The target is large ribosomal subunit protein bL9 from Micrococcaceae, a component of the bacterial ribosome; the sequence used may be one domain of it.

Target sequence: MANQKVILTQEIPGLGSAGDVVDVRNGHARNYLIPRGEAVRWTQGAQQQVEQLRANREARQERSLEAAQAQAAQLAEAPIQVQMQAGDTGRLFGSVTTNAIVDAIAEAGKGDVDRRSVIGANDIRALGTYPIQIRLHEDVLAEAKVSVIPAPKK

The starting design was a 92-residue helical minibinder: SRRERAEEEMRRLMAEHLERLEEFRRGAASPEEAFEFFVAIRERLRATAEERGLQFRAELLSAFVADDAVEVLGFESVAEFLRRERAYRRRQ

Folding the sequences together gives this model.
Amino acid sequence: MANQKVILTQEIPGLGSAGDVVDVRNGHARNYLIPRGEAVRWTQGAQQQVEQLRANREARQERSLEAAQAQAAQLAEAPIQVQMQAGDTGRLFGSVTTNAIVDAIAEAGKGDVDRRSVIGANDIRALGTYPIQIRLHEDVLAEAKVSVIPAPKK
Amino acid sequence: SRRERAEEEMRRLMAEHLERLEEFRRGAASPEEAFEFFVAIRERLRATAEERGLQFRAELLSAFVADDAVEVLGFESVAEFLRRERAYRRRQ
């Protein structure tokens, strides 16, 4: 029995990932993979579709990485100012929330970040400048500073 | 998990697609029925891919369904099928 080429539609342990072209026995393809929707028959048209989708995905991933690196540089340029109410000693009435930091980043024109990606902000209870980290991408961890300053009166 | 449920639904949709595709190849349904089925399957595939890691797979599967629609319905190209799909959805 000869092998045939198929294109995987999903991750199959020991065989490959979605979009991979693999050689399998004809019976395995015809009786198991294809009927279950786990692979499609290889054709030149299907191969072209996979190549186009991969190119588009890679371009999106490269643009996303580049955008994250640029945002990290922007965040590192200067401390992010967060206005908070504080007592006479400089202690805050509460702590700086991640939402306050995210809002301050957006107000500074440095883009949007997911509040769950902000690291190191949960223990800020006084005026001052504090280091934080922001996960912008799987491969980009931005180093930034938060400057907690008194809110304007009235 | 939500991801596992989405993955299982995508497998079920593709199995359903493949079964109906063989019926369409045998001429068991009208061209209109086949067209509506391909459009619906593509829509359902994309809807099940809410989980972030499944967007590429949904695009891949949807592209394969479009290729099958071109074969079964005699469209000149995938681009023609996509134009007809968009026009159909606007009328709904």

The site lay near the target's N-terminus. It took in strand residues such as Ile7 and Val40, loop residues including Thr9, Gln10, Ala18 and Glu38, a short helical turn from Ile34 to Arg36, and one face of a helix running from Gly45 to Arg60. The binder met it mainly with helices 1 and 3.

All structures here were generated by a model, and every effect on binding was predicted from them rather than measured. Each round mutated the parent sequence, meaning the best design up to that point, and was compared with it.

## Round 1: Arg57Ile

Arg57Ile, in binder helix 3, gave a poorer predicted binder than the starting design. The arginine had rested against target Thr9 and Gln10, whereas the variant could not be placed confidently on the target. A long, flexible side chain with a polar end may suit this polar loop better than a short, branched hydrocarbon.

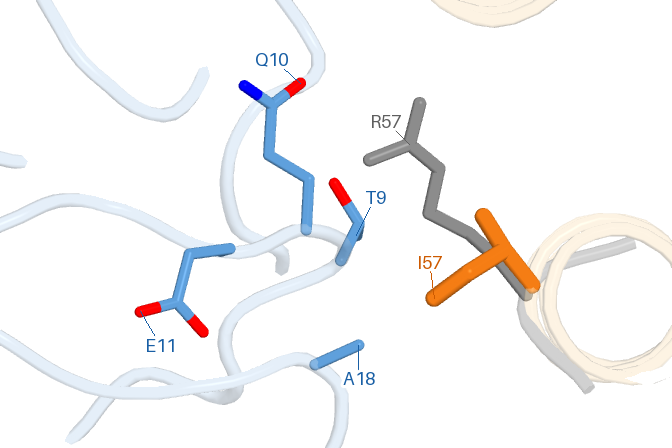
Arg57Ile, laid onto the earlier design's pose near target Thr9, Gln10, Glu11 and Ala18, with the old side chain gray, the new one orange and target residues blue. Dashes in these pictures mark polar contacts in a single prediction; a bond that most other predictions lack is treated as absent in the text.

## Round 2: Leu18Glu

The calculation disfavored Leu18Glu, in helix 1. Leucine had made a nonpolar contact with target Ile34, and with glutamate no reliable binding arrangement emerged. A carboxylate is costly to strip of water, and an isoleucine neighbor would offer it nothing in return.

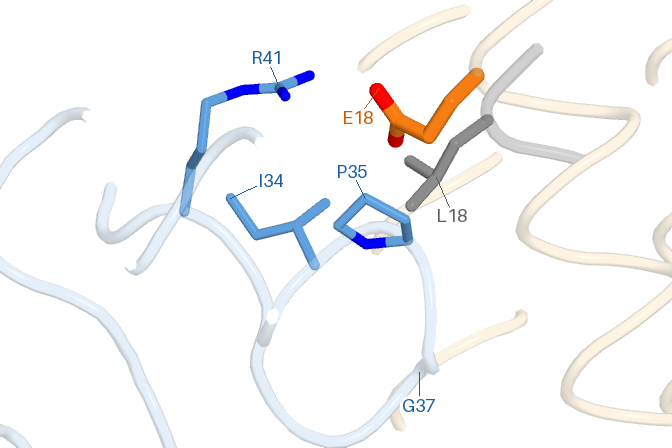
Leu18Glu with target Ile34, Pro35, Gly37 and Arg41.

## Round 3: Phe56Leu

With Phe56Leu in helix 3, the design scored below the parent sequence. The ring had lain against target Ala18, Leu53, Arg54 and Arg57; the leucine variant's placement was uncertain. Leucine is also hydrophobic, so the breadth of the ring probably mattered for covering this mix of small residues and long side chains.

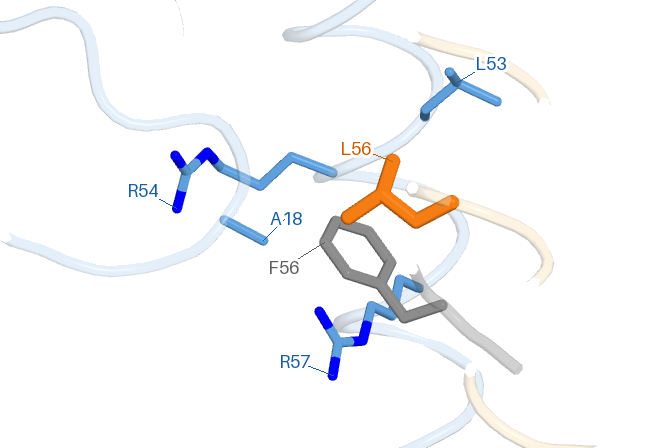
Phe56Leu with target Ala18, Leu53, Arg54 and Arg57.

## Round 4: Leu61Met and Asp67Ala

Together, Leu61Met and Asp67Ala in helix 3 made a better predicted binder, which became the parent sequence. Methionine touched target Thr9, as leucine had. Aspartate had only grazed target Gly45, Ala46 and Gln49, while alanine settled against Gly45. Binder Phe56 lost its contact with target Arg54.

Alanine favors helices and may let this one approach the target without burying a charge. Neither mutation was tried alone, however, so the gain belonged to the pair.

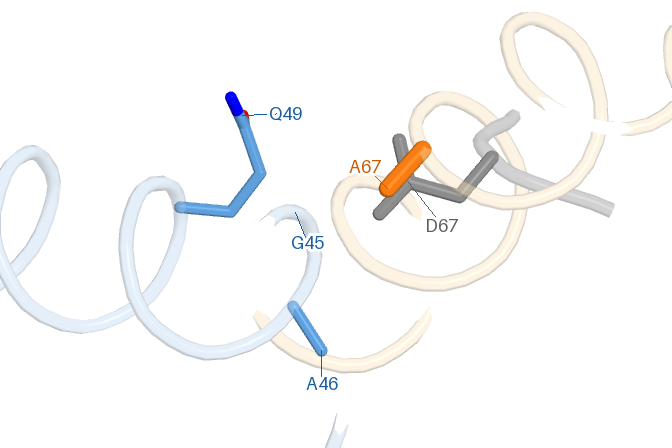
Asp67Ala with target Gly45, Ala46 and Gln49.

## Round 5: Ala49Gly

Ala49Gly, in a binder loop, was strongly disfavored by the calculation. The alanine had no consistent contact with the target, yet the glycine variant lacked a dependable docked position. No lost contact explained this, though added backbone flexibility might have unsettled the binder's own fold.

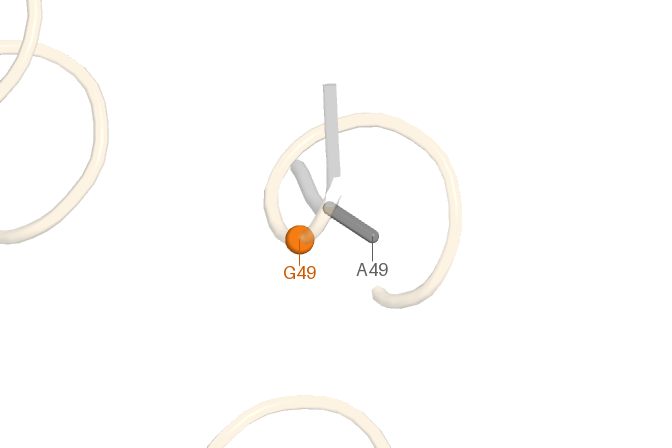
Ala49Gly, with no target residue close enough to be drawn.

## Round 6: Ala15Gln and Ala67Trp

Pairing Ala15Gln in helix 1 with Ala67Trp in helix 3 produced a poorer predicted binder. Ala15 had brushed target Pro35, Arg36 and Gly37, and glutamine remained only loosely near the first two. Tryptophan kept the contact with target Gly45 and reached Gln49.

Elsewhere, binder Leu60 gained target Val50, but binder Leu18 lost Ile34 and binder Ala63 lost Gln49. The added bulk may have shifted the binder, although the effects of the two mutations could not be separated.

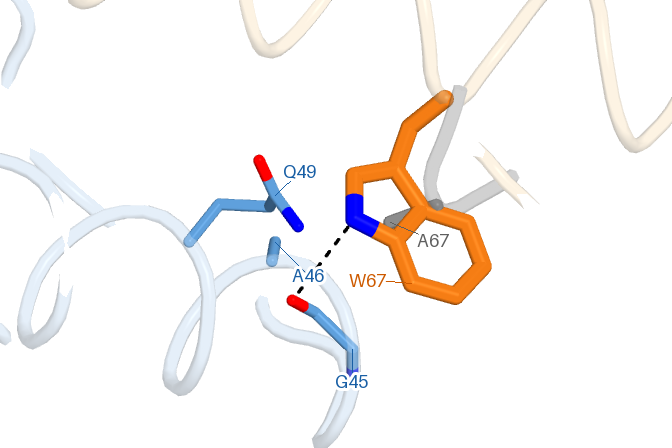
Ala67Trp with target Gly45, Ala46 and Gln49.

## Round 7: Glu71Lys

The helix 3 mutation Glu71Lys scored below the parent sequence. Glutamate had been in marginal contact with target Arg41, and lysine found no steady partner. Binder Phe56 regained target Arg54, and binder Ala63 exchanged its packing against Gln49 for a backbone hydrogen bond. Reversing the charge near Arg41 plausibly turned a weak attraction into repulsion.

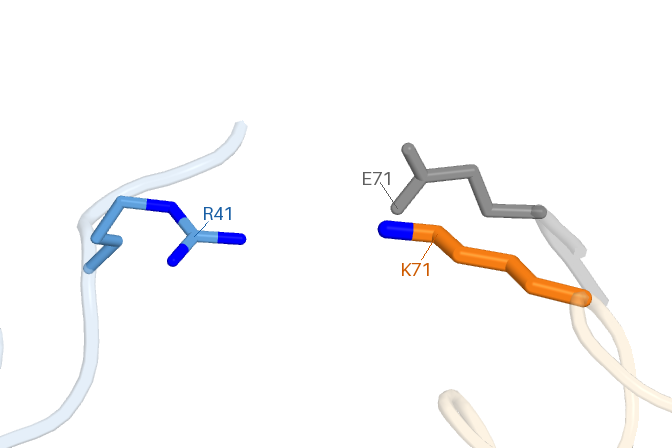
Glu71Lys with target Arg41.

## Round 8: Phe64Ile

Phe64Ile, in helix 3, yielded a far better predicted binder and was carried forward. Phenylalanine had touched target Ile7, Thr9, Val40, Ala46 and Val50, and isoleucine kept only Val40. Meanwhile binder Leu60 gained target Val50, and binder Ala63 lost Gln49.

The ring may have been too large for this mostly nonpolar hollow, with the compact isoleucine letting the helix seat more comfortably. Touching more residues had not meant a better modelled fit.

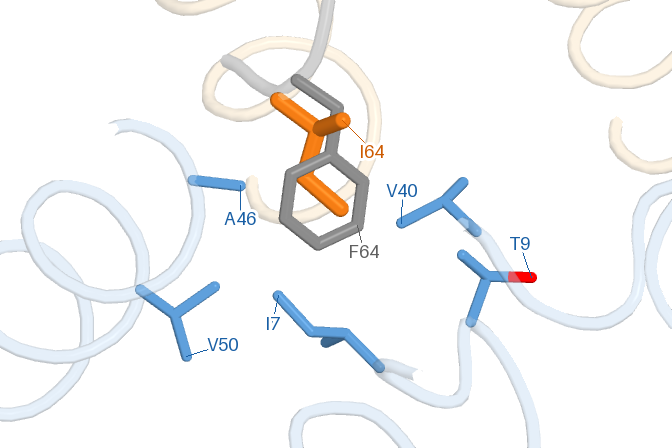
Phe64Ile with target Ile7, Thr9, Val40, Ala46 and Val50.

## Round 9: Arg11Glu

After Arg11Glu in helix 1, the design scored far below the parent sequence. Arginine had hydrogen-bonded to target Gln10 and lain against Glu38. Glutamate still bonded to Gln10 and also packed against it, but brought a negative charge close to Glu38. Since the hydrogen bond survived, charge repulsion was the likeliest cause.

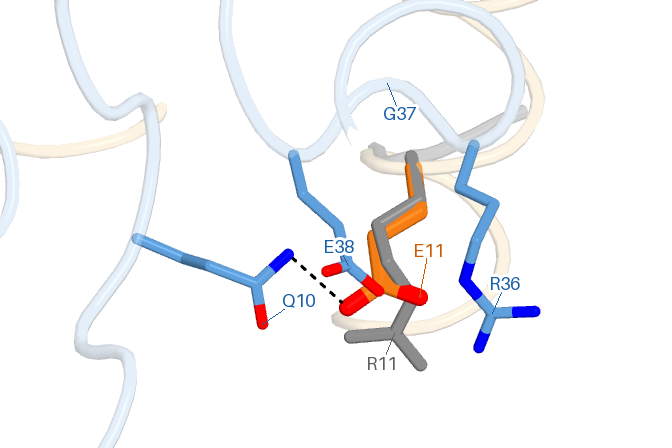
Arg11Glu with target Gln10, Arg36, Gly37 and Glu38.

## Round 10: Ala79Glu

Ala79Glu, in helix 4, scored about level with the parent sequence and was not kept. Neither side chain made lasting contact with the target, which fitted the indifference to charge here. Binder Leu60 lost a contact with target Thr9, at no evident cost.

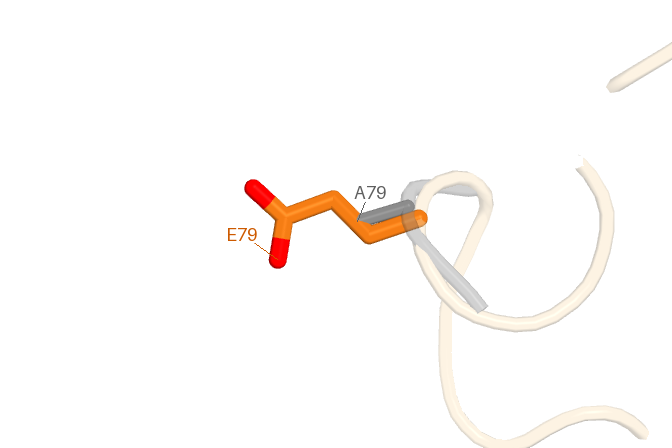
Ala79Glu, with no target residue near enough to be shown.

## Round 11: Glu59Pro

The calculation heavily disfavored Glu59Pro, in helix 3. In the parent sequence, glutamate had packed against target Leu53 and formed salt bridges with target Arg57 and Arg60. Proline kept only the Leu53 contact, while binder Phe56 picked up target Arg54. Proline both removed the charge and, lacking a backbone amide hydrogen, probably strained the main interface helix; either could have contributed.

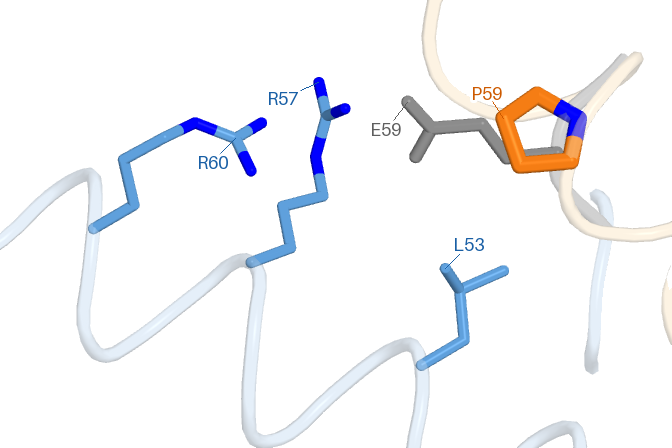
Glu59Pro with target Leu53, Arg57 and Arg60.

## Round 12: Asp68His

Asp68His, in helix 3, was favored by the calculation and joined the parent sequence. Neither residue touched the target consistently, so direct contacts did not account for the gain. Nearby, binder Ile64 gained target Val50 and binder Ala67 gained Ala46, suggesting that the mutation indirectly helped this stretch of helix settle.

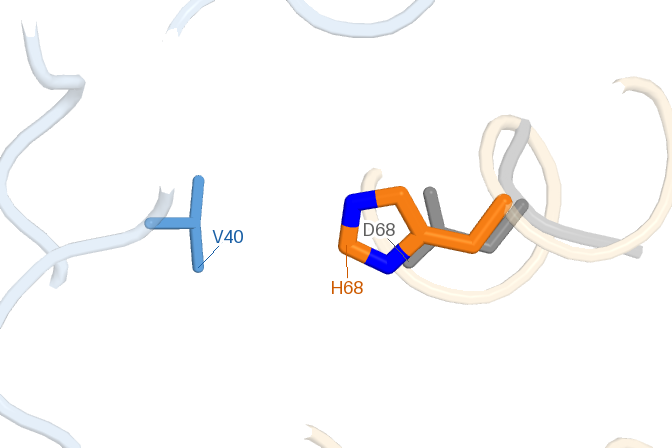
Asp68His with target Val40.

## Round 13: Ile64Tyr

A far poorer predicted binder resulted from Ile64Tyr in helix 3. Isoleucine had nestled against target Val40 and Val50, and the tyrosine variant had no trustworthy pose. With phenylalanine also well behind isoleucine, the hollow seemed ill suited to an aromatic ring, and tyrosine added a hydroxyl that would need a polar partner.

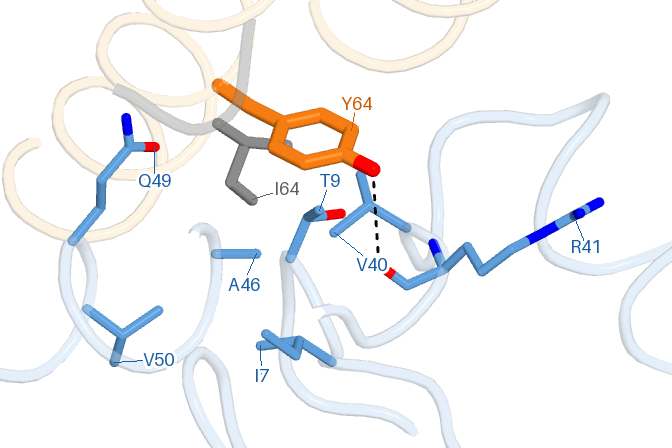
Ile64Tyr with target Ile7, Thr9, Val40, Ala46 and Val50 among the surrounding residues.

## Round 14: Leu18Ile and Ala63Phe

The combination of Leu18Ile in helix 1 and Ala63Phe in helix 3 scored far below the parent sequence. Isoleucine preserved the contacts leucine had by then with target Ile34 and Val40. Phenylalanine pressed against target Gln49, which alanine had only skimmed, and binder Ile64 lost Val50. The ring may have propped helix 3 away from the target, but isoleucine's different branching and weaker helix preference could also have been responsible.

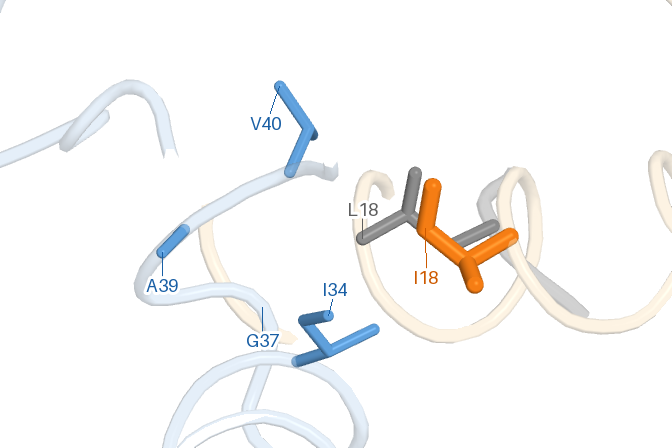
Leu18Ile with target Ile34, Gly37, Ala39 and Val40.

## Round 15: Ala15Phe

Ala15Phe, in helix 1, was a poorer predicted binder than the parent sequence. Alanine's glancing contacts with target Pro35, Arg36 and Gly37 gave way to firmer packing on Pro35, and binder Glu22 gained a salt bridge with target Arg41. These gains did not explain the result. There may be little room beside this turn, which would also fit the glutamine variant of round 6.

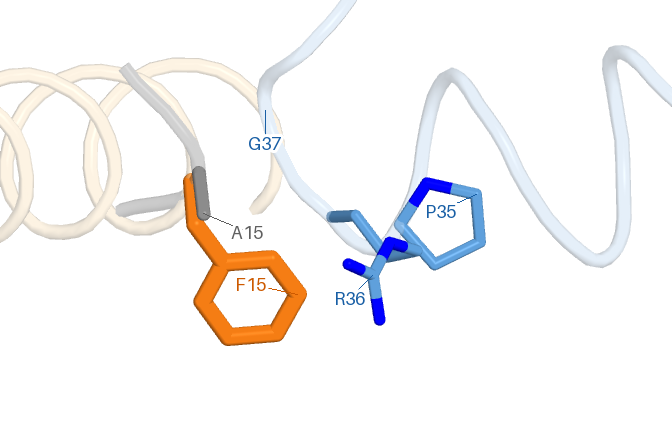
Ala15Phe with target Pro35, Arg36 and Gly37.

## What the target wants from a binder

The best design came from round 12 and carried Leu61Met, Phe64Ile, Asp67Ala and Asp68His. It was a far better predicted binder than the start, with a confidently modelled interface.

Final sequence: SRRERAEEEMRRLMAEHLERLEEFRRGAASPEEAFEFFVAIRERLRATAEERGLQFRAELMSAIVAAHAVEVLGFESVAEFLRRERAYRRRQ

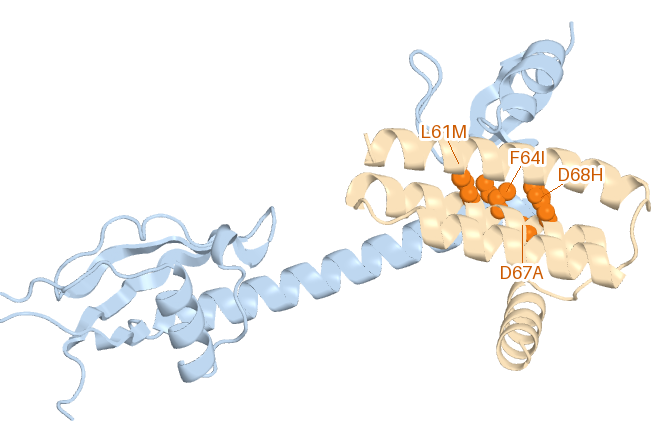
The whole final complex, with the target pale blue, the binder pale orange and the side chains that differ from the start as orange spheres.

The predictions favored a nonpolar face on binder helix 3, with a broad ring at 56 against target Ala18, Leu53 and Arg57, and a compact isoleucine at 64 against Val40 and Val50. Between them, binder Leu60, never varied, spanned target Thr9, Ala18, Gly19, Val50 and Leu53. Binder Met61 and Ala67 were favored as a pair, and His68 apparently acted indirectly. On helix 1, Leu18 supplied a hydrophobic partner for target Ile34 and Val40.

Around this core, the calculation preferred binder Arg11 near target Gln10 and Glu38, binder Arg57 beside Gln10, binder Glu59 facing target Arg57 and Arg60, and binder Glu71 near Arg41.

It disfavored aromatic rings at binder position 64, a large side chain at 15, a negative charge at 11 or 18, lysine at 71, proline at 59 and glycine at 49. Bulk at 63 or 67 also looked unpromising, though each was tested only alongside another mutation.